Researcher: The site centres on the serine of an Asp-Ser-Leu motif, where acyl carrier proteins typically carry their phosphopantetheine arm. Our target is a bacterial acyl carrier protein: MEPFERELLELICTTCNFDDVEMDKIDRHAPLIGPESPLGADSLDALEIAVTIQREYGVRMDSENTSRTVLQSLATLAQYVDSNRAH

The starting antibody Fv is: VH: EVKLVESGGGLVQPGGSRKLSCAASGFTFSSYHMAWVRQAPGKGPEWVAFIRKGTNRKYYADTVTGRFTISRENAKNTLYLEMSSLRSEDTAMYYCARINTDWIAKYRFDYWGQGTSVTVSS VL: DVVMTQTPLSLPVSLGDQASISCRSSQSVDPLLFFAPFHWYLQKPGQSPKLLIYKTSNRASGVPDRFSGSGSGTDFTLKISRVEAEDLGVYFCSQTFLYHQTFGGGTKLEIK

The two are predicted to dock like this:
Amino acid sequence: MEPFERELLELICTTCNFDDVEMDKIDRHAPLIGPESPLGADSLDALEIAVTIQREYGVRMDSENTSRTVLQSLATLAQYVDSNRAH
Amino acid sequence: EVKLVESGGGLVQPGGSRKLSCAASGFTFSSYHMAWVRQAPGKGPEWVAFIRKGTNRKYYADTVTGRFTISRENAKNTLYLEMSSLRSEDTAMYYCARINTDWIAKYRFDYWGQGTSVTVSS
Amino acid sequence: DVVMTQTPLSLPVSLGDQASISCRSSQSVDPLLFFAPFHWYLQKPGQSPKLLIYKTSNRASGVPDRFSGSGSGTDFTLKISRVEAEDLGVYFCSQTFLYHQTFGGGTKLEIK
């Protein structure tokens, strides 16, 4: 797991109140949202994540299609945020 | 059929307390987020509280924070609203509502109960 | 603090008329553009509100096609192409922000 992916995972777990998550066991390519998510995240968690990303990194998912693509996995989220944030 | 039946309303003095119940049937209650919405006479509805499925995370309107508590018993298919420190502004019809949602929580209230009336008056 | 302003407050019609109800939100969009969806509810006399239109233009199950919704930004419209007796009641617009749903004050559709 890349360092920035771990940073995002910690932020997500704090924001969405996911307790007892074994960080090292999370597959970076697993579905982030939905019934197959290792976090159990649902569509309301997806909203909370998107708002938090915008607040913490200044990065917007400015369409529904963008949000579906970006929130597919921890890896896709990390790549999007890192590519779009100010350095 | 989806059915939501509220109970527990009535007349309460200012500063008093009351607990509302909502009995749910016709759907898998534990699989849905649920809300309380109130409507003062002659006014539009006002969202009061929201409880998530699964984690039981709870969210409140600013107007009721610290005074109201939403809860659920999934085994009994029942949603609750505990109200304390009641004020005249809390006088309303109180509805139990089921939340339907889309991607990124584009939510709406797809079914409402018939409501239970709470009147706060000296 | 989002305020939803509906116009008119009362809309007297004859049966068969076309009706149009407007709703304006005080906030154009949230920063994510798709997080502030807009809905319409109908409350018939003596009943609780029922979902009519969701996400601007989608009819809820069982809603006739004479109802249509449109709008963007802060301005949203509900139209009824031919008003029927079952359409009478109070129409409420609403907008969802995170866990909040803010409602308008209502428009009463009534017979002249």

Modeller: That serine is S43, flanked by hydrophobic L44 and L47 and acidic D42, D45 and E48. Antibody residues are marked HC or LC for heavy or light chain, numbered sequentially along each; unmarked residues are the target's. All structures and binding outcomes here come from computation, not measurement.

Researcher: What do the mutations HC H33Y and LC L33D do?

Modeller: The candidate outperforms the start in silico and becomes the parent sequence. In CDR-H1, tyrosine keeps histidine's contact with L44 and adds a hydrogen bond to D42. In CDR-L1, leucine only grazes R60, whereas aspartate forms a salt bridge with it. Either could explain the gain.

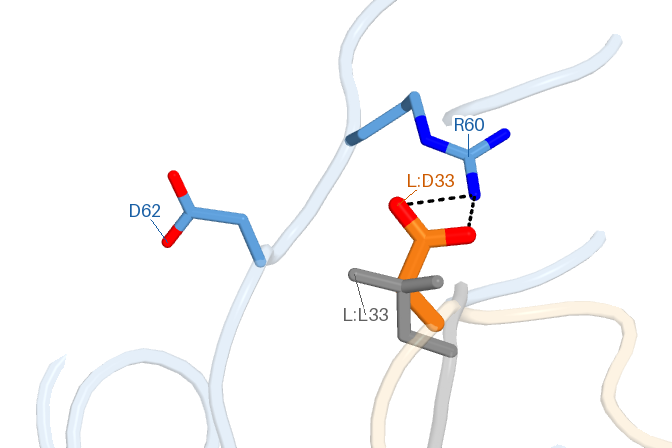
LC L33D near target R60 and D62, with the old side chain gray, the new one orange and target residues blue. Throughout, dashed lines are the polar contacts of just the one model drawn; only those that persist from model to model count as bonds in the text.

Researcher: And HC R52I with LC F35H?

Modeller: Predicted binding is weaker than the parent's. The CDR-H2 arginine pairs with D42 and D45 and leans on L44; isoleucine merely brushes D42. LC position 35 touches L47 either way, so the lost charge is the likelier cause.

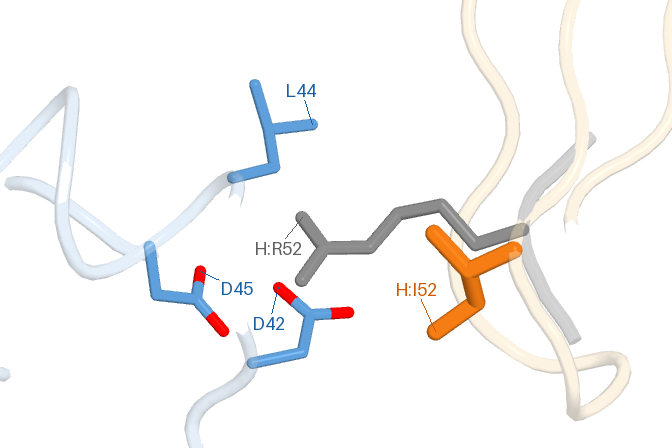
HC R52I beside target D42, L44 and D45.

Researcher: How about HC K106N and LC D33E?

Modeller: They perform about level with the parent in silico, and it stays. Glutamate preserves the R60 salt bridge, while asparagine gives up lysine's bridge to E64, which therefore looks dispensable.

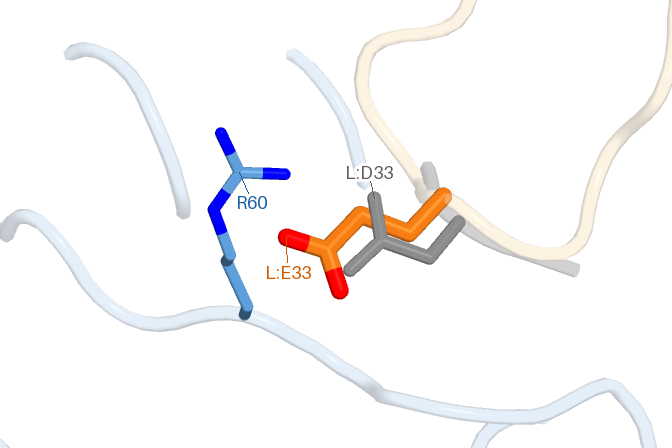
LC D33E beside target R60.

Researcher: What about HC Y59V, I104S and A105L?

Modeller: That candidate underperforms badly in silico, with no reliable binding arrangement. In the parent, HC Y59 rests on L44, HC I104 on L47, and HC A105 on both while hydrogen-bonding to the S43 backbone. Shrinking the first two and enlarging the third may spoil the fit.

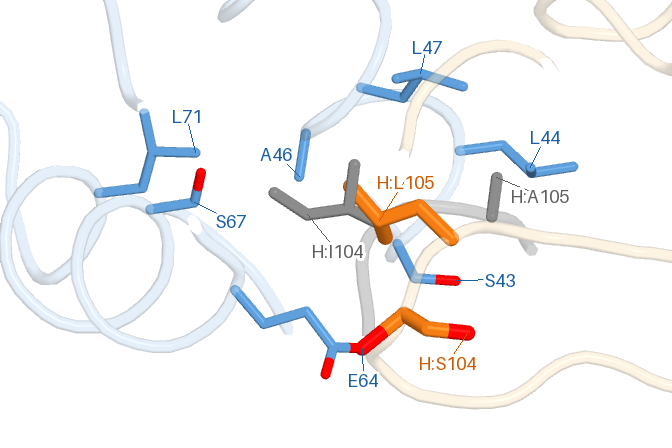
HC A105L and I104S with target S43, L44, L47 and nearby residues.

Researcher: Within CDR-H3, what of HC W103H and I104F?

Modeller: The pair is predicted to bind more weakly. Phenylalanine extends beyond L47 to A46, A50, S67 and L71. Histidine retains tryptophan's S67 hydrogen bond and R68 contact but leaves I33, E64 and L71, and HC A105 loses its backbone bond to S43. The smaller ring at HC 103 may cost more than the phenylalanine adds.

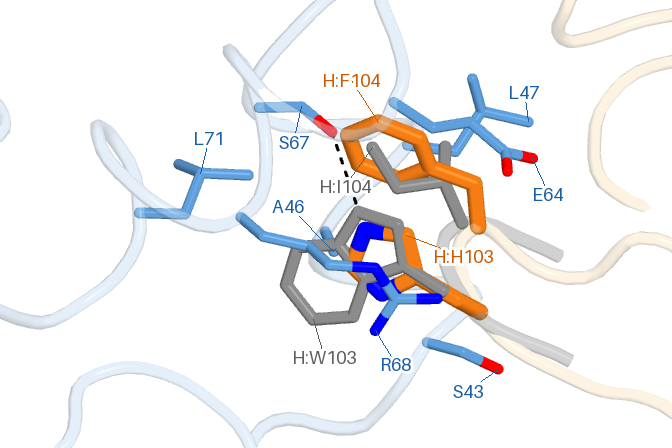
HC W103H and I104F among target A46, L47, S67, R68 and L71.

Researcher: Next, HC D102L and LC P31W?

Modeller: Predicted binding becomes much weaker. HC 102 only skims S43 before and after. Proline touches V51, but tryptophan lies against Q54 and R60. The LC D33 salt bridge to R60 disappears, as does the HC A105 backbone bond to S43, suggesting that the bulky ring displaces the antibody.

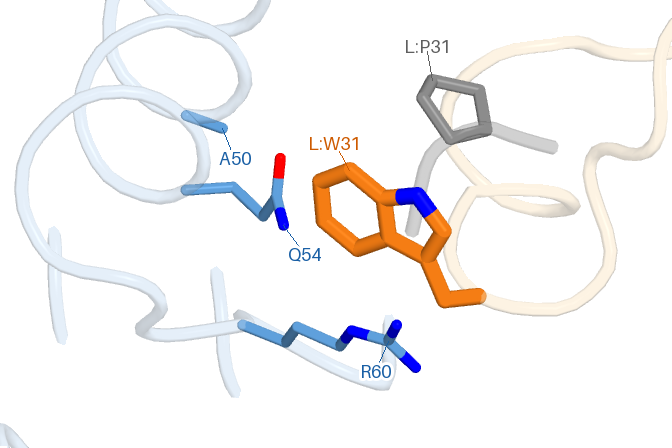
LC P31W near target A50, Q54 and R60, with the old binder overlaid on the new pose.

Researcher: How do HC R52L and R57K fare?

Modeller: They underperform in silico. Lysine keeps the arginine's salt bridge to D45 and adds D42, but leucine offers D42 only nonpolar contact, and HC Y33 loses its hydrogen bond there. A neighbouring positive charge apparently cannot replace HC R52.

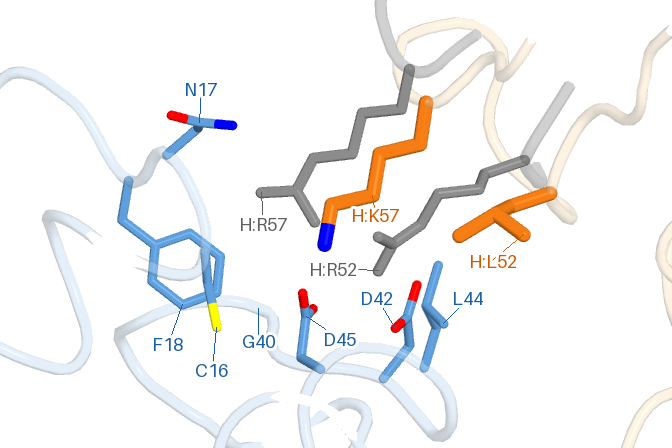
HC R57K and R52L around target D42, L44 and D45.

Researcher: And HC Y33W with A105P?

Modeller: This candidate is predicted to bind far more weakly, and no dependable pose emerges. Tryptophan lacks the hydroxyl that tyrosine offers D42, and proline has no backbone NH to offer S43. Either loss could be responsible.

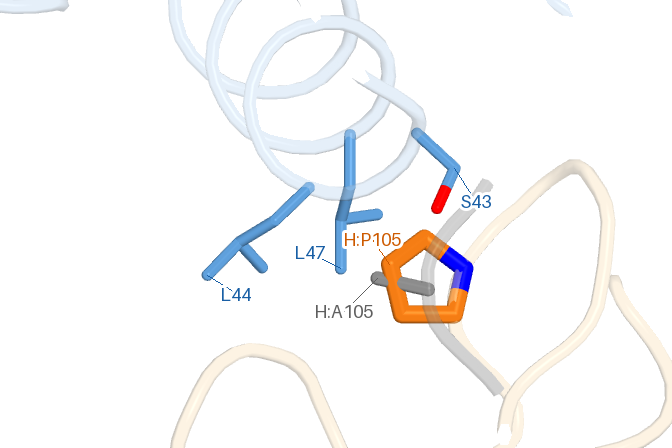
HC A105P beside target S43, L44 and L47.

Researcher: What happens with HC I104F and LC L98Y?

Modeller: The candidate is predicted to bind more tightly and becomes the parent. Phenylalanine again spreads from L47 across A46, A50, S67 and L71, now with HC W103 intact. In CDR-L3, tyrosine keeps leucine's packing on L47 and E48 and adds a hydrogen bond to E48. HC D102 gains a salt bridge to R68, while HC K106 loses its own to E64. Both rings plausibly help by covering more surface.

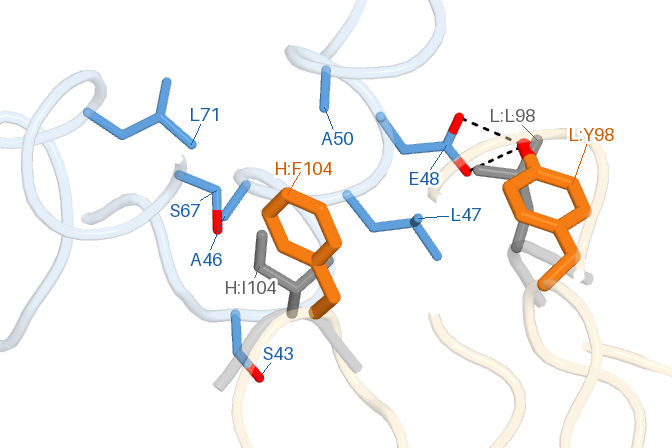
HC I104F and LC L98Y around target A46, L47, E48, A50, S67 and L71.

Researcher: Then HC Y59H, HC A105G and LC L32V?

Modeller: Together they outperform the parent in silico and are carried forward. Histidine stays on L44, and valine adds Q54 to leucine's V51 contact. Glycine gives up alanine's L44 contact but keeps the bonds to S43, and HC F104 gains a backbone bond there too. Removing the methyl may let the loop settle closer, though its share of the gain is unknown.

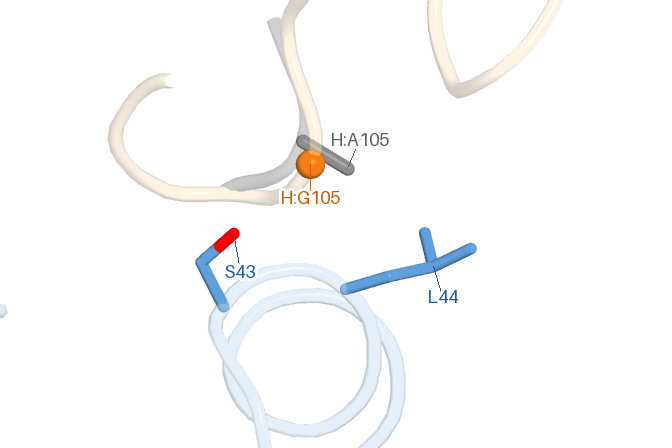
HC A105G beside target S43 and L44.

Researcher: What about HC G105T, LC F35H and LC Y99K?

Modeller: They underperform by a wide margin in silico. Histidine turns packing on E64 into a hydrogen bond, and lysine stays on L44 while pairing with E48. However, threonine rests on L44 without glycine's bonds to S43, and HC F104 loses its bond too. The new polar contacts seem poor compensation.

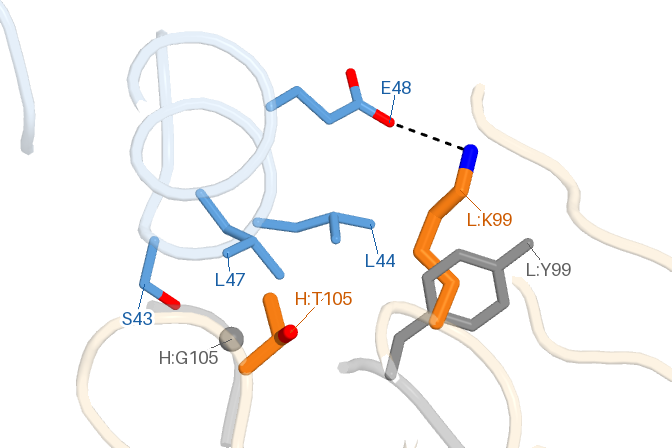
HC G105T and LC Y99K near target S43, L44, L47 and E48.

Researcher: And HC R52P with G105F?

Modeller: Weaker binding is predicted. Proline makes no lasting contact, forfeiting the bridges to D42 and D45. Phenylalanine touches L44 and retains the bond to the S43 backbone, so a large residue here does not always break it, although HC D102 loses its bond to S43.

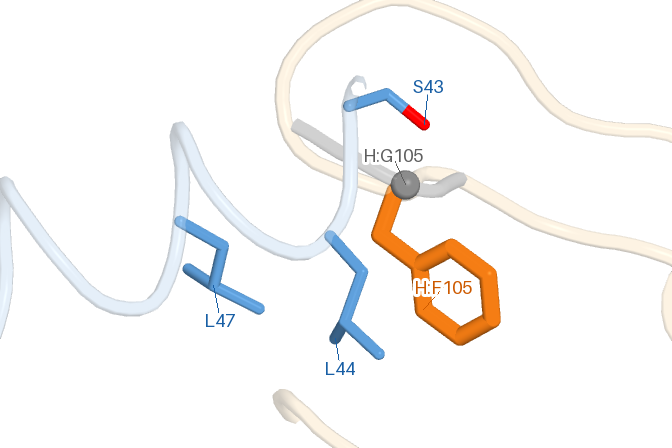
HC G105F beside target S43, L44 and L47.

Researcher: How about HC R52Q with G105Y?

Modeller: In silico, the candidate underperforms severely. Glutamine hydrogen-bonds to D42 but cannot replace arginine's charge. Tyrosine finds no stable contact, and neither it nor HC F104 bonds to S43. The contacts do not fully explain why it differs so much from phenylalanine.

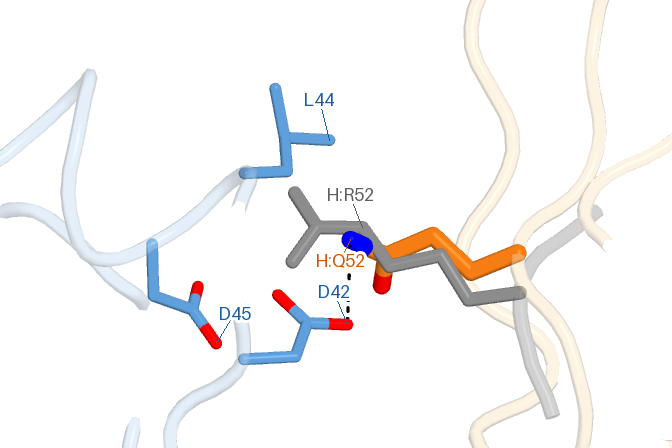
HC R52Q beside target D42, L44 and D45.

Researcher: What do HC G105N and LC V32L give?

Modeller: They are predicted to bind more weakly. Leucine covers V51 and Q54 just as valine does, which points to the asparagine. It lies against L44, and the S43 bonds from HC 104 and 105 vanish.

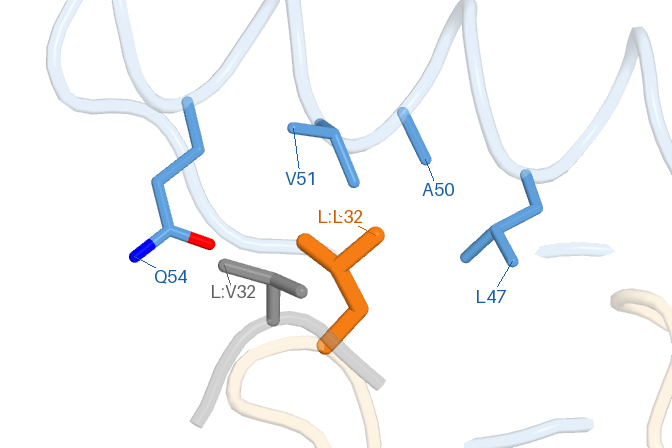
LC V32L near target L47, A50, V51 and Q54.

Researcher: And HC R57F, D102W and W103Y?

Modeller: Predicted binding is far weaker, without a credible pose. The mutations remove an arginine that engages D45 and the C16 backbone, enlarge a residue whose backbone bonds to S43, and shrink the ring spanning I33, A46, E64, R68 and L71. Their effects cannot be separated.

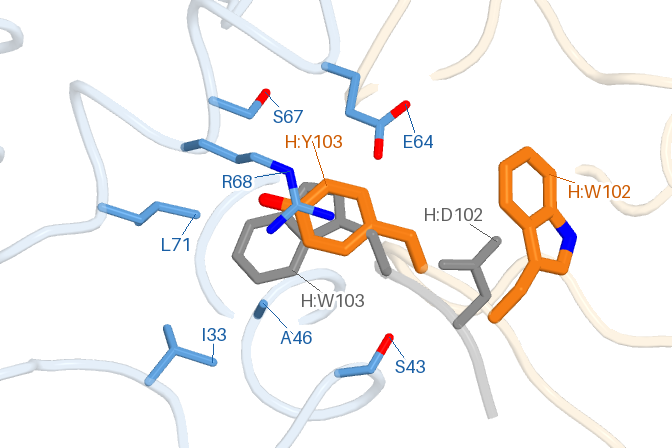
HC W103Y and D102W near target I33, S43, E64, S67, R68 and L71.

Researcher: What of HC F50L and LC Y99F?

Modeller: The pair underperforms in silico. LC 99 still touches L44 without its hydroxyl, but leucine loses the L44 contact made by HC F50, and HC R57 lets go of the C16 backbone. The CDR-H2 aromatic ring probably supplies reach that leucine lacks.

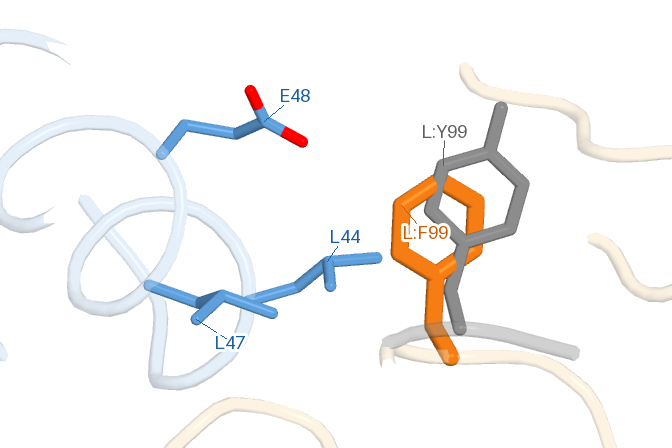
LC Y99F beside target L44, L47 and E48.

Researcher: Which design is best overall?

Modeller: The one with HC H33Y, Y59H, I104F and A105G, plus LC L32V, L33D and L98Y. It is predicted to bind far more tightly than the start, with a confidently modelled interface: VH: EVKLVESGGGLVQPGGSRKLSCAASGFTFSSYYMAWVRQAPGKGPEWVAFIRKGTNRKHYADTVTGRFTISRENAKNTLYLEMSSLRSEDTAMYYCARINTDWFGKYRFDYWGQGTSVTVSS VL: DVVMTQTPLSLPVSLGDQASISCRSSQSVDPVDFFAPFHWYLQKPGQSPKLLIYKTSNRASGVPDRFSGSGSGTDFTLKISRVEAEDLGVYFCSQTFYYHQTFGGGTKLEIK

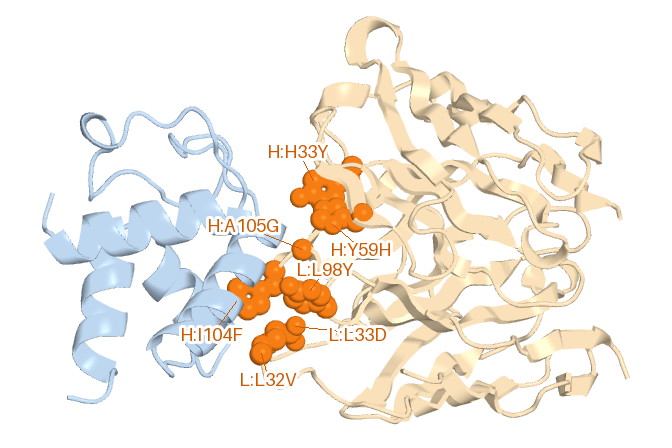
The final complex, target pale blue and binder pale orange, with side chains that differ from the start as orange spheres.

Researcher: So what does this target want?

Modeller: The predictions favor a CDR-H3 backbone that hydrogen-bonds to S43 through HC 102, 104 and 105, with glycine at HC 105. Beside it, they favor tryptophan at HC 103 and phenylalanine at HC 104 over the surface from A46 to L71, and rings at HC 50, HC 59 and LC 99 around L44. The acidic residues suit arginines at HC 52 and 57, facing D42 and D45, and tyrosines at HC 33 and LC 98, bonding to D42 and E48. LC V32 covers V51 and Q54. LC D33 ends up against L47, so its earlier R60 salt bridge seems optional.

The predictions disfavor neutralizing HC R52, shrinking HC W103 or F50, and putting proline or anything larger than alanine at HC 105. Every candidate combines mutations, so each of these preferences is an inference.